Client: The target is a DUF1844 domain-containing protein from Pirellulaceae: MSEPNNEPELVVDNDWKSQVEKEKTAPAESPDADDPTASLPPASLAMLISTFYSQAMMALGVMANPSTNEKSTDLMMAKHFIDTLEMLQEKTKGNTDDEEDKMFDEVLHLLRMAYVGAKKG

The starting nanobody, numbered sequentially along its chain, is: EVQLVESGGGLVQAGGSLRLSCVASGITIYYGFMAWYRQPPGNERDWVATILLDQTDYADSVKGRFTVSRDNAKNTLYLQMNSLEPEDTATYYCWDWLYKIWGQGTLVTVSS

Predicted complex (target, then binder):
């Protein structure tokens, strides 16, 4: 018998997600009205792309750091986020719809242009 | 400082339409990873729509009826709500995923 060391989607009890969701929703009597994570959009490739996009834009100095409210540039991190998105685009080839493909293209085009602009400065 | 201010809510009859506005300051809304949420009375906030650049996504309950858009010159995010139903009654909030901030909300009441 193999010993799965991975996250349980493969071999662990298929019901763990259902059981965790029941436990999470049971204490809804005191919702944190300021906590947006209480209701999240469904997991999606678009959501993942958007998350990396935001991190890259912050590293490129286009968006301010929310902790400092200041813009700064870290080209090494910016390139890392762009490379990660490119790797994700390649790994997902053949499993994307037209809107996801357009989103990759739009996001990467904007980030590459911003990276070139920031590098010249 | 980053601020989001929602407006445009009100009382409307079922089948009617409203357009909500979210005016942003301290950020450029075009680059933002933004969302609309709503909180029905006595319930938690539910995701409604997301926008990034020209890409939008919607909760199933509002697809075809709601449209998110923005006016970059006014730094304003919009939610056009058509074919409103009593179940759409909620306080609607604008949200920025990077800055993790809400606006104050705007109440929409849909009467049957």
């Amino acid at each position: 018998m193999s010993e799965p060391n991975n996250e349980p989607e493969l071999v662990v009890d298929n019901d763990w997600k259902s059981q965790v969701e029941k436990e999470k929703t049971a204490p809804a009597e005191s919702p944190d009205a300021d906590d947006p994570t209480a209701s999240l959009p469904p997991a999606s490739l678009a959501m993942l792309i958007s998350t990396f996009y935001s991190q890259a834009m912050m590293a490129l100095g286009v968006m301010a750091n929310p902790s400092t409210n200041e813009k700064s540039t870290d080209l090494m991190m910016a390139k890392h986020f762009i490379d990660t998105l490119e790797m994700l685009q390649e790994k997902t080839k053949g499993n994307t719809d037209d809107e996801e493909d357009k989103m990759f293209d739009e996001v990467l085009h904007l980030l590459r242009m911003a990276y070139v602009g920031a590098k010249k400065g | 400082e980053v601020q989001l201010v929602e407006s445009g809510g009100g009382l409307v009859q079922a089948g009617g339409s409203l357009r909500l506005s979210c005016v942003a300051s301290g950020i450029t809304i075009y680059y933002g990873f933004m969302a609309w949420y709503r909180q029905p009375p006595g319930n938690e906030r539910d995701w409604v729509a997301t926008i990034l650049l020209d890409q939008t996504d919607y909760a199933d309950s509002v697809k075809g009826r709601f449209t998110v858009s923005r006016d970059n010159a006014k730094n304003t995010l919009y939610l056009q709500m058509n074919s409103l139903e009593p179940e759409d009654t909620a306080t609607y909030y604008c949200w920025d995923w990077l800055y993790k901030i809400w606006g104050q909300g705007t109440l929409v009441t849909v009467s049957s």

Consultant: Every structure and change in binding here is a computed prediction, not a measurement.

Client: Is the effect of Leu52Ile in the binder's CDR2 on affinity positive, negative, or null?

Consultant: Strongly negative, by prediction. Leu52 rests against the target's Ser50, Tyr53 and Met103, while the mutant cannot be placed reliably on the target. Isoleucine is similarly hydrophobic but branches nearer the backbone, so shape probably matters here.

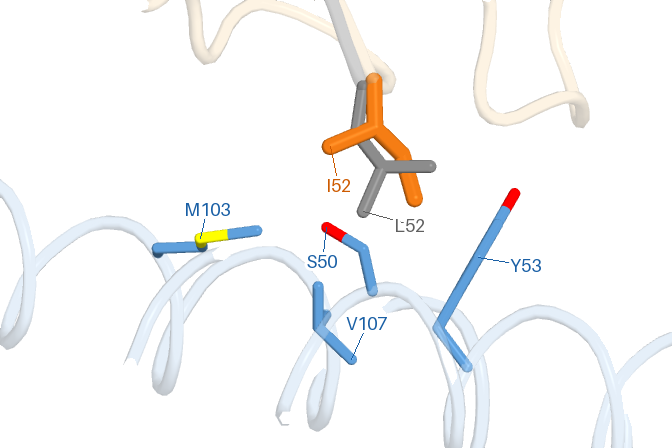
Leu52Ile laid onto the earlier pose, with the old side chain gray, the new one orange, and target Ser50, Tyr53, Met103 and Val107 blue. Only one of the repeated predictions is pictured each time, with dashes for its possible hydrogen bonds; only those that persist from model to model count as bonds in the text.

Client: Would Leu52Glu, Asp54Ile and Leu98Phe together make the binder better?

Consultant: Probably not; it looks far worse, with no dependable pose. Removing Asp54 ends a like-charge encounter with target Glu106, but Glu52 brings a charge to a largely hydrophobic contact. In CDR3, Phe98 adds bulk where leucine meets target Ser54 and Met63. Their effects can't be separated.

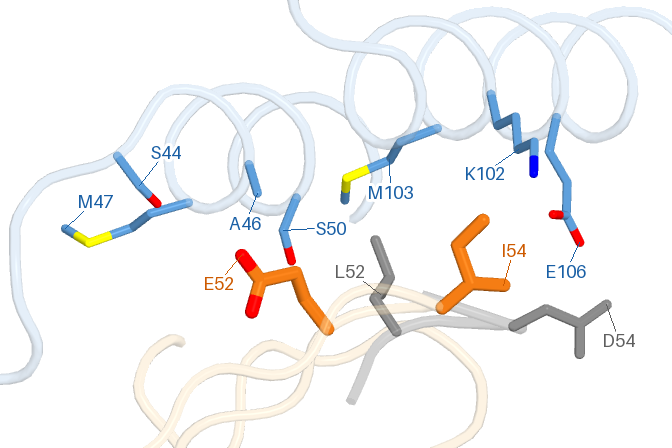
Leu52Glu and Asp54Ile, with target residues including Ser50, Met103 and Glu106.

Client: Is binding impaired by Phe33Thr, Leu98Ser and Tyr99Ile?

Consultant: Yes, severely, in the prediction, and the pose is again uncertain. Phe33 in CDR1 normally covers target Met47 and Ser50, while Tyr99 in CDR3 lies against target Ala64 and Pro66 and hydrogen-bonds to the Ala64 backbone. All three replacements are smaller, so lost packing is a plausible cause.

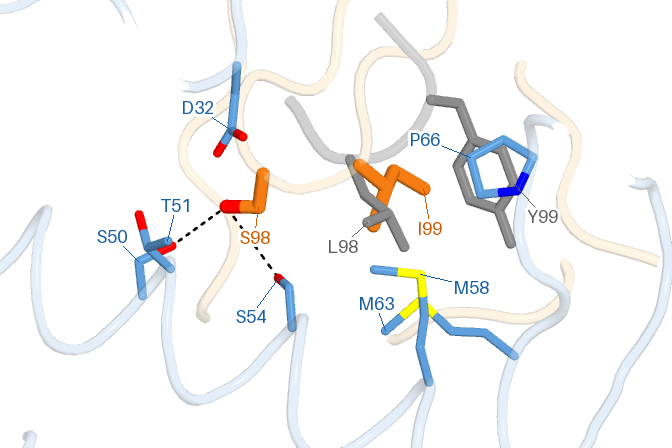
Leu98Ser and Tyr99Ile, with target residues including Ser54, Met58, Met63 and Pro66.

Client: Is pairing Asp54Ser with Gln55Thr in CDR2 harmful or helpful?

Consultant: Helpful, the prediction suggests, and this mutant becomes the running best. Where Asp54 holds a negative charge near target Glu106, Ser54 hydrogen-bonds to that glutamate through both side chain and backbone. Thr55 gives up glutamine's bond to Glu106 but still touches target Met103. Trading repulsion for hydrogen bonds is a likely explanation, though neither mutation is tested alone.

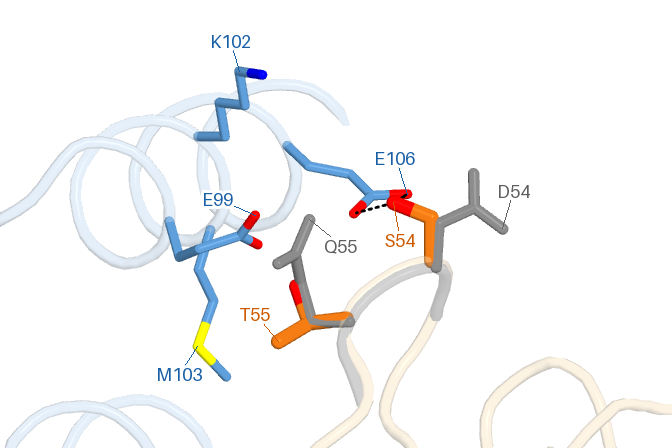
Asp54Ser and Gln55Thr, with target Glu99, Lys102, Met103 and Glu106.

Client: Tell me if combining Phe33Leu, Leu52Ile and Leu53Glu compromises binding.

Consultant: Yes, predicted binding is badly compromised. Leu33 keeps phenylalanine's contacts, adding target Ala46 and a backbone bond to Ser50, but Ile52 loses target Tyr53. Glu53 bonds to that tyrosine, yet abandons leucine's contact with target Val107 and puts a charge beside Glu106. The pose shifts, and framework residues Tyr37 and Trp47 lose target Ser39 and Pro41 respectively. New hydrogen bonds evidently don't guarantee a better fit.

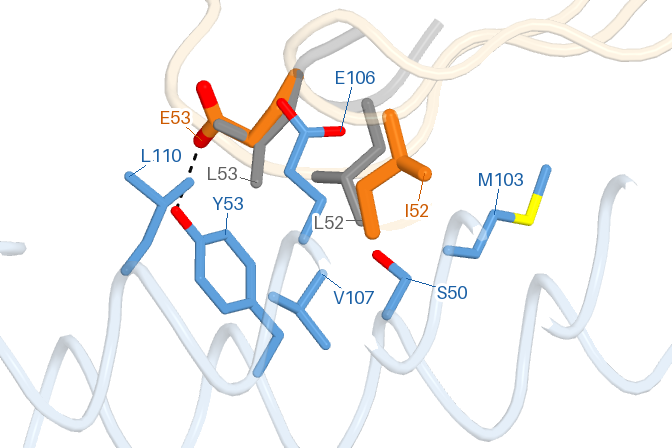
Leu52Ile and Leu53Glu, with target residues including Tyr53, Glu106, Val107 and Leu110.

Client: Could Leu98His give the binder a tighter hold on the target?

Consultant: Yes, a tighter hold is predicted, and this is the new running best. In the preceding design, Leu98 touches target Met63 and Pro66. Histidine keeps both, reaches target Ser54 and Met58, and hydrogen-bonds to the Ala64 backbone. Its flat, polar ring seems suited to a site with both methionines and an accessible backbone.

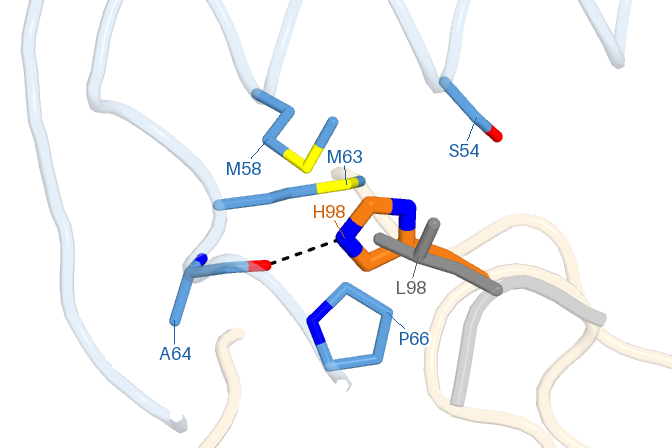
Leu98His, with target Ser54, Met58, Met63, Ala64 and Pro66.

Client: Is the combined effect of Phe33Leu, Asp57Gln and Tyr99Phe on affinity positive, negative, or null?

Consultant: Negative, as modelled. Leu33 retains target Met47 and Ser50, and Gln57 in CDR2 grazes target Ser44 and Ala46, where aspartate has no lasting contact. Phe99 stays against target Ala64 and Pro66 but, lacking the hydroxyl, loses the hydrogen bond. That loss is a reasonable suspect, though the smaller residue at 33 may contribute.

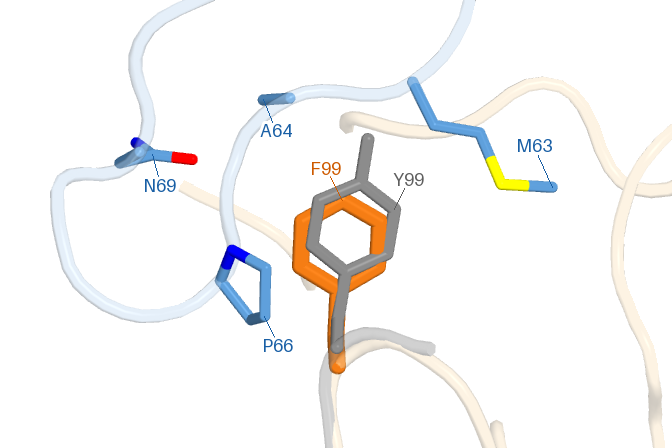
Tyr99Phe, with target Met63, Ala64, Pro66 and Asn69.

Client: Would Met34Leu, Asp57Gln and Trp97Phe make the binder better?

Consultant: Probably, yes; predicted binding improves, so all three join the running best. Position 34 in CDR1 has no lasting target contact with either side chain. Gln57 now settles against target Ala46, and Phe97 in CDR3 keeps tryptophan's contacts with target Pro41 and Met47 while releasing Leu40. A smaller ring appears sufficient, but no single mutation can take the credit.

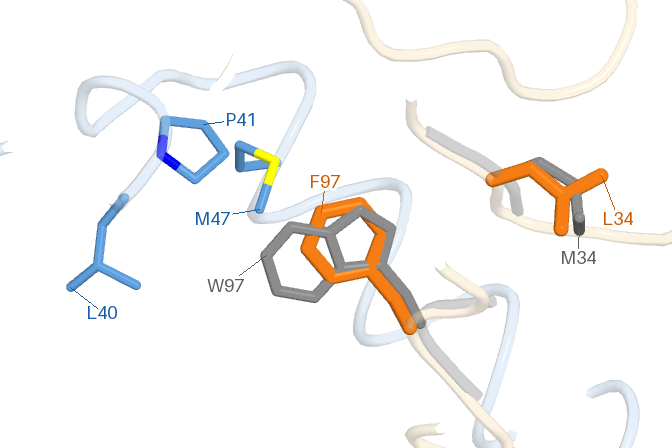
Trp97Phe and Met34Leu, with target Leu40, Pro41 and Met47.

Client: Is binding impaired by Tyr99Pro?

Consultant: Yes, predicted binding is greatly impaired. Proline keeps only target Pro66, losing both the packing against Ala64 and the bond to its backbone. It lacks tyrosine's reach and hydroxyl, and may also constrain CDR3 awkwardly.

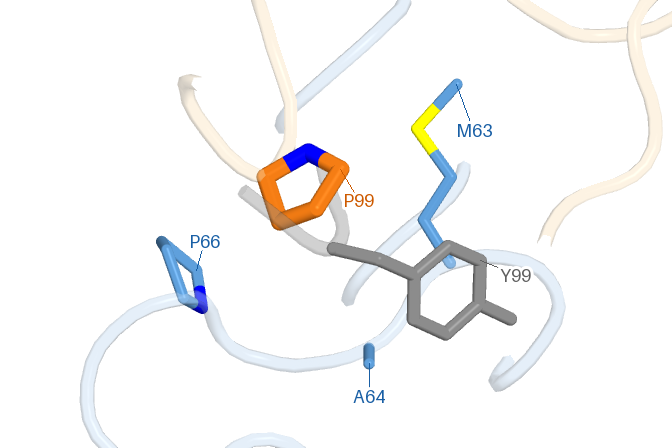
Tyr99Pro, with target Met63, Ala64 and Pro66.

Client: Is Leu52Ile with Tyr99Thr harmful or helpful?

Consultant: Very harmful, according to the prediction. Ile52 keeps target Ser50 and Tyr53 but loses Met103, and binder Gln57 leaves target Ala46. Thr99 only brushes target Pro66, its hydroxyl apparently on too short a side chain to reach Ala64. Since Leu52Ile already fares poorly alone, threonine's share is uncertain.

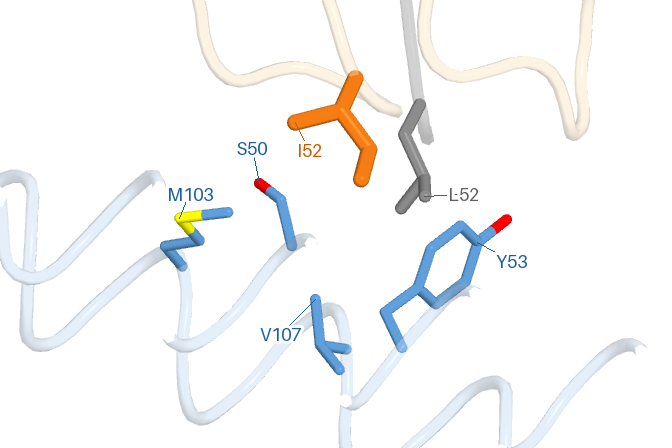
Leu52Ile, with target Ser50, Tyr53, Met103 and Val107.

Client: Tell me if Leu52Tyr with Thr55Ser compromises binding.

Consultant: Yes, heavily, in the model, which yields no trustworthy pose. Both original residues touch target Met103. Tyrosine may be too bulky or polar for leucine's place, and serine removes threonine's methyl group, but without a pose these remain guesses.

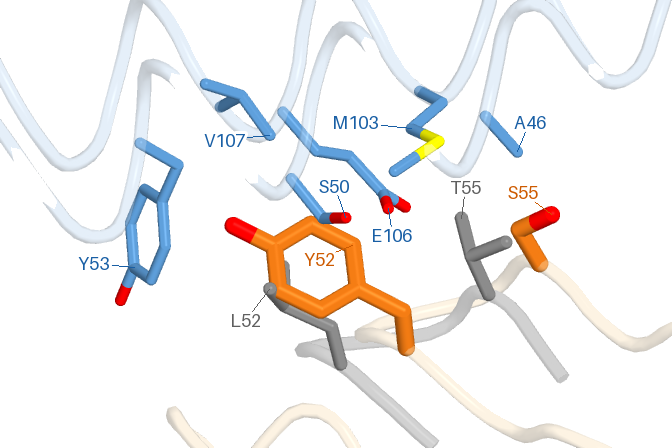
Leu52Tyr and Thr55Ser, with target residues including Ser50, Tyr53 and Met103.

Client: Could Gly32Ala in CDR1 give the binder a tighter hold?

Consultant: No, the predicted hold stays similar, so Gly32 remains. Either residue only skims target Met63, and the added methyl seems to find little to grip.

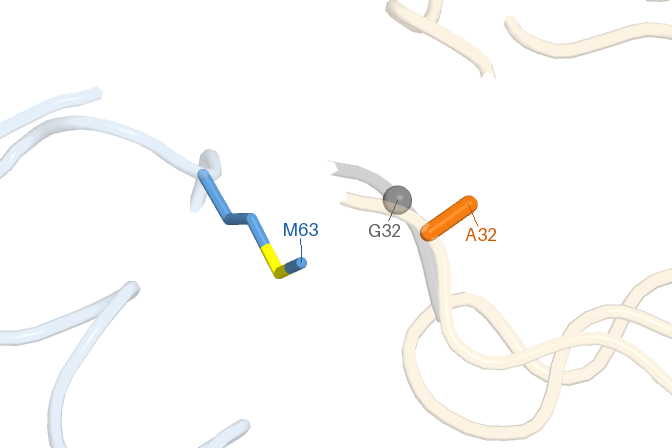
Gly32Ala, with target Met63.

Client: Is the effect of Ser54Glu plus Tyr99Trp on affinity positive, negative, or null?

Consultant: The computed effect is strongly negative. Glu54 keeps the backbone bond to target Glu106 but loses serine's side-chain bond and brings back a negative charge. Trp99 keeps target Ala64 and Pro66 and reaches Asn69, yet loses the hydrogen bond to Ala64. The pose shifts, and a new bond from binder Thr55 to target Glu106 apparently can't compensate. Either mutation could be responsible.

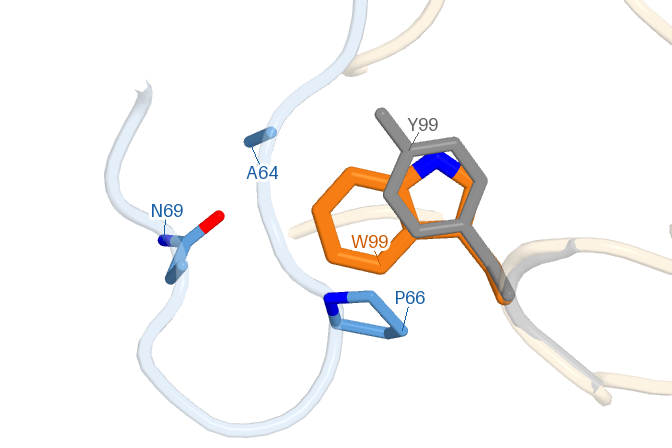
Tyr99Trp, with the old binder laid onto the new pose, beside target Ala64, Pro66 and Asn69.

Client: Would Thr55Met make the binder better?

Consultant: Probably not; predicted binding looks about unchanged, so Thr55 stays. Methionine keeps target Met103 and adds Ala46, while binder Arg45 gains a backbone bond to target Ser39. However, binder Leu52 loses Met103 and Gln57 loses Ala46. The longer side chain seems mostly to take over its neighbours' contacts.

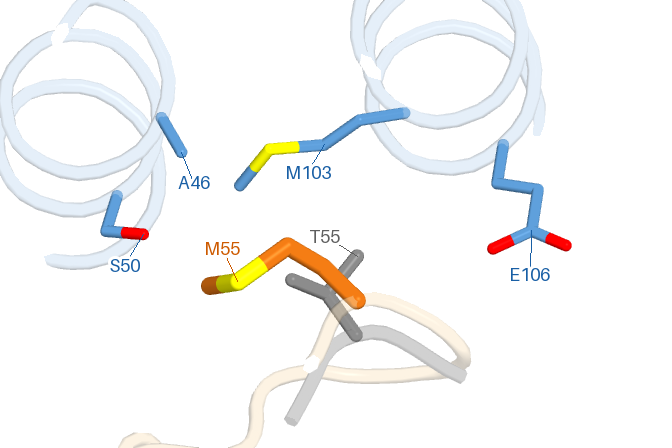
Thr55Met, with target Ala46, Ser50, Met103 and Glu106.

Client: Is binding impaired by Thr50Met in CDR2?

Consultant: No, it's predicted to be preserved, though with no gain to carry forward. Threonine lightly touches target Pro41, and methionine just as lightly touches target Met47 and Ser50. Neither appears to bear much load.

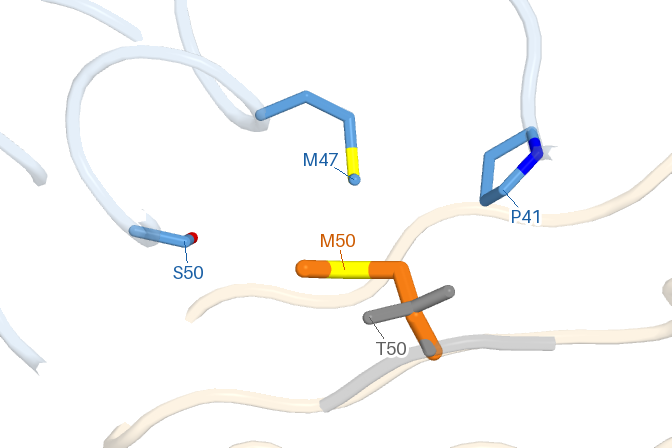
Thr50Met, with target Pro41, Met47 and Ser50.

Client: Is Leu52Phe with Thr55Tyr harmful or helpful?

Consultant: Harmful, apparently, in the model. Both keep the old contacts, with Phe52 adding target Val107 and Tyr55 adding target Ala46 and Glu99. But the pose shifts. Binder Tyr37, Thr56 and Trp95 gain contacts, while Gln57, Phe97 and His98 lose target Ala46, Pro41 and Met58 respectively. The added bulk may pull the binder out of its better fit.

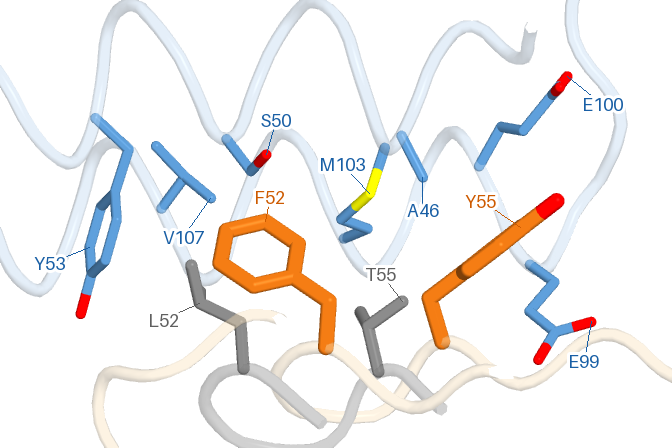
Leu52Phe and Thr55Tyr, with target residues including Ala46, Tyr53, Glu99, Met103 and Val107.

Client: Tell me if Leu53Asn compromises binding.

Consultant: Yes, predicted binding falls sharply. Leucine spans target Glu106, Val107 and Leu110, whereas asparagine keeps only Leu110. Binder Tyr99 also loses its packing against target Ala64, although Tyr37 gains packing with target Ser39 and Thr55 bonds to target Glu106. A polar amide seems a poor cover for this largely hydrophobic stretch of helix.

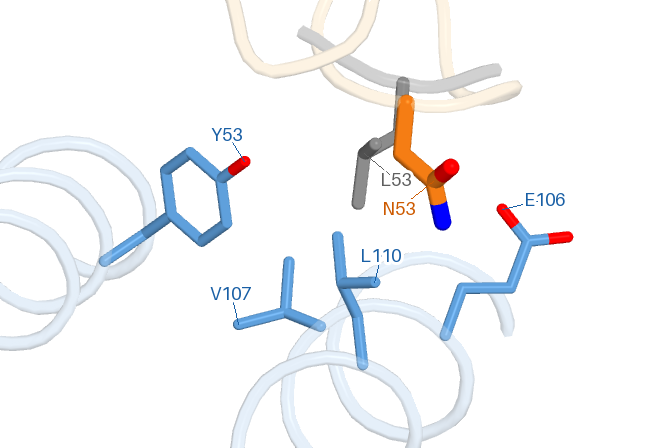
Leu53Asn, with target Tyr53, Glu106, Val107 and Leu110.

Client: Which design comes out best overall?

Consultant: The one carrying Met34Leu, Asp54Ser, Gln55Thr, Asp57Gln, Trp97Phe and Leu98His. It is predicted to bind far better than the start, with a confidently modelled interface.

Its sequence is: EVQLVESGGGLVQAGGSLRLSCVASGITIYYGFLAWYRQPPGNERDWVATILLSTTQYADSVKGRFTVSRDNAKNTLYLQMNSLEPEDTATYYCWDFHYKIWGQGTLVTVSS

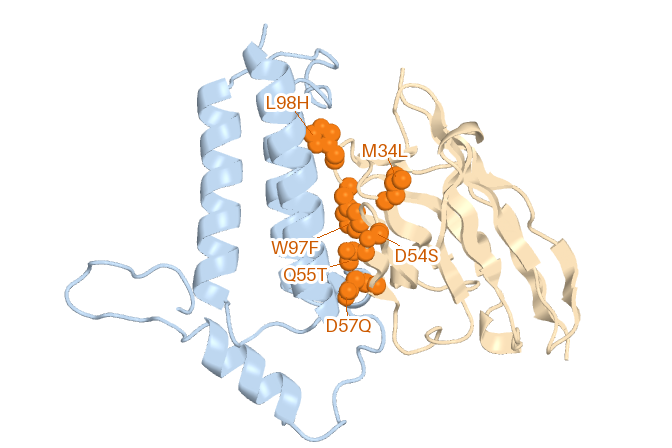
The final complex, with the target pale blue, the binder pale orange, and side chains that differ from the start as orange spheres.

Client: What does this target want from a binder?

Consultant: The predictions favor hydrophobic cover for its helices, with well-placed hydrogen bonds alongside. In CDR2, they favor Leu52 against target Ser50, Tyr53 and Met103, and Leu53 against target Val107 and Leu110. Beside target Glu106, they favor a small, neutral hydrogen-bond donor such as Ser54, paired with Thr55. In CDR3, they favor His98 and Tyr99, rings that both pack against the target's loop and bond to its Ala64 backbone.

Binder Phe33 and Phe97 cover target Met47, and Gln57 meets target Ala46, though their separate worth is unresolved. Binder Tyr31 bonds to target Tyr53 and touches Met57, Val62 and Leu110, while framework Tyr37 and Trp47 hold the target loop from Ser39 to Pro42; these three are never varied. Binder positions 32, 50 and 55 tolerate the single mutations tried, without gain.

The predictions argue against isoleucine at binder position 52, a polar residue at 53 and proline at 99. Less directly, from combined mutations, they disfavor aromatic or charged residues at 52, a negative charge at 54, and any replacement at 99 that gives up tyrosine's hydrogen bond.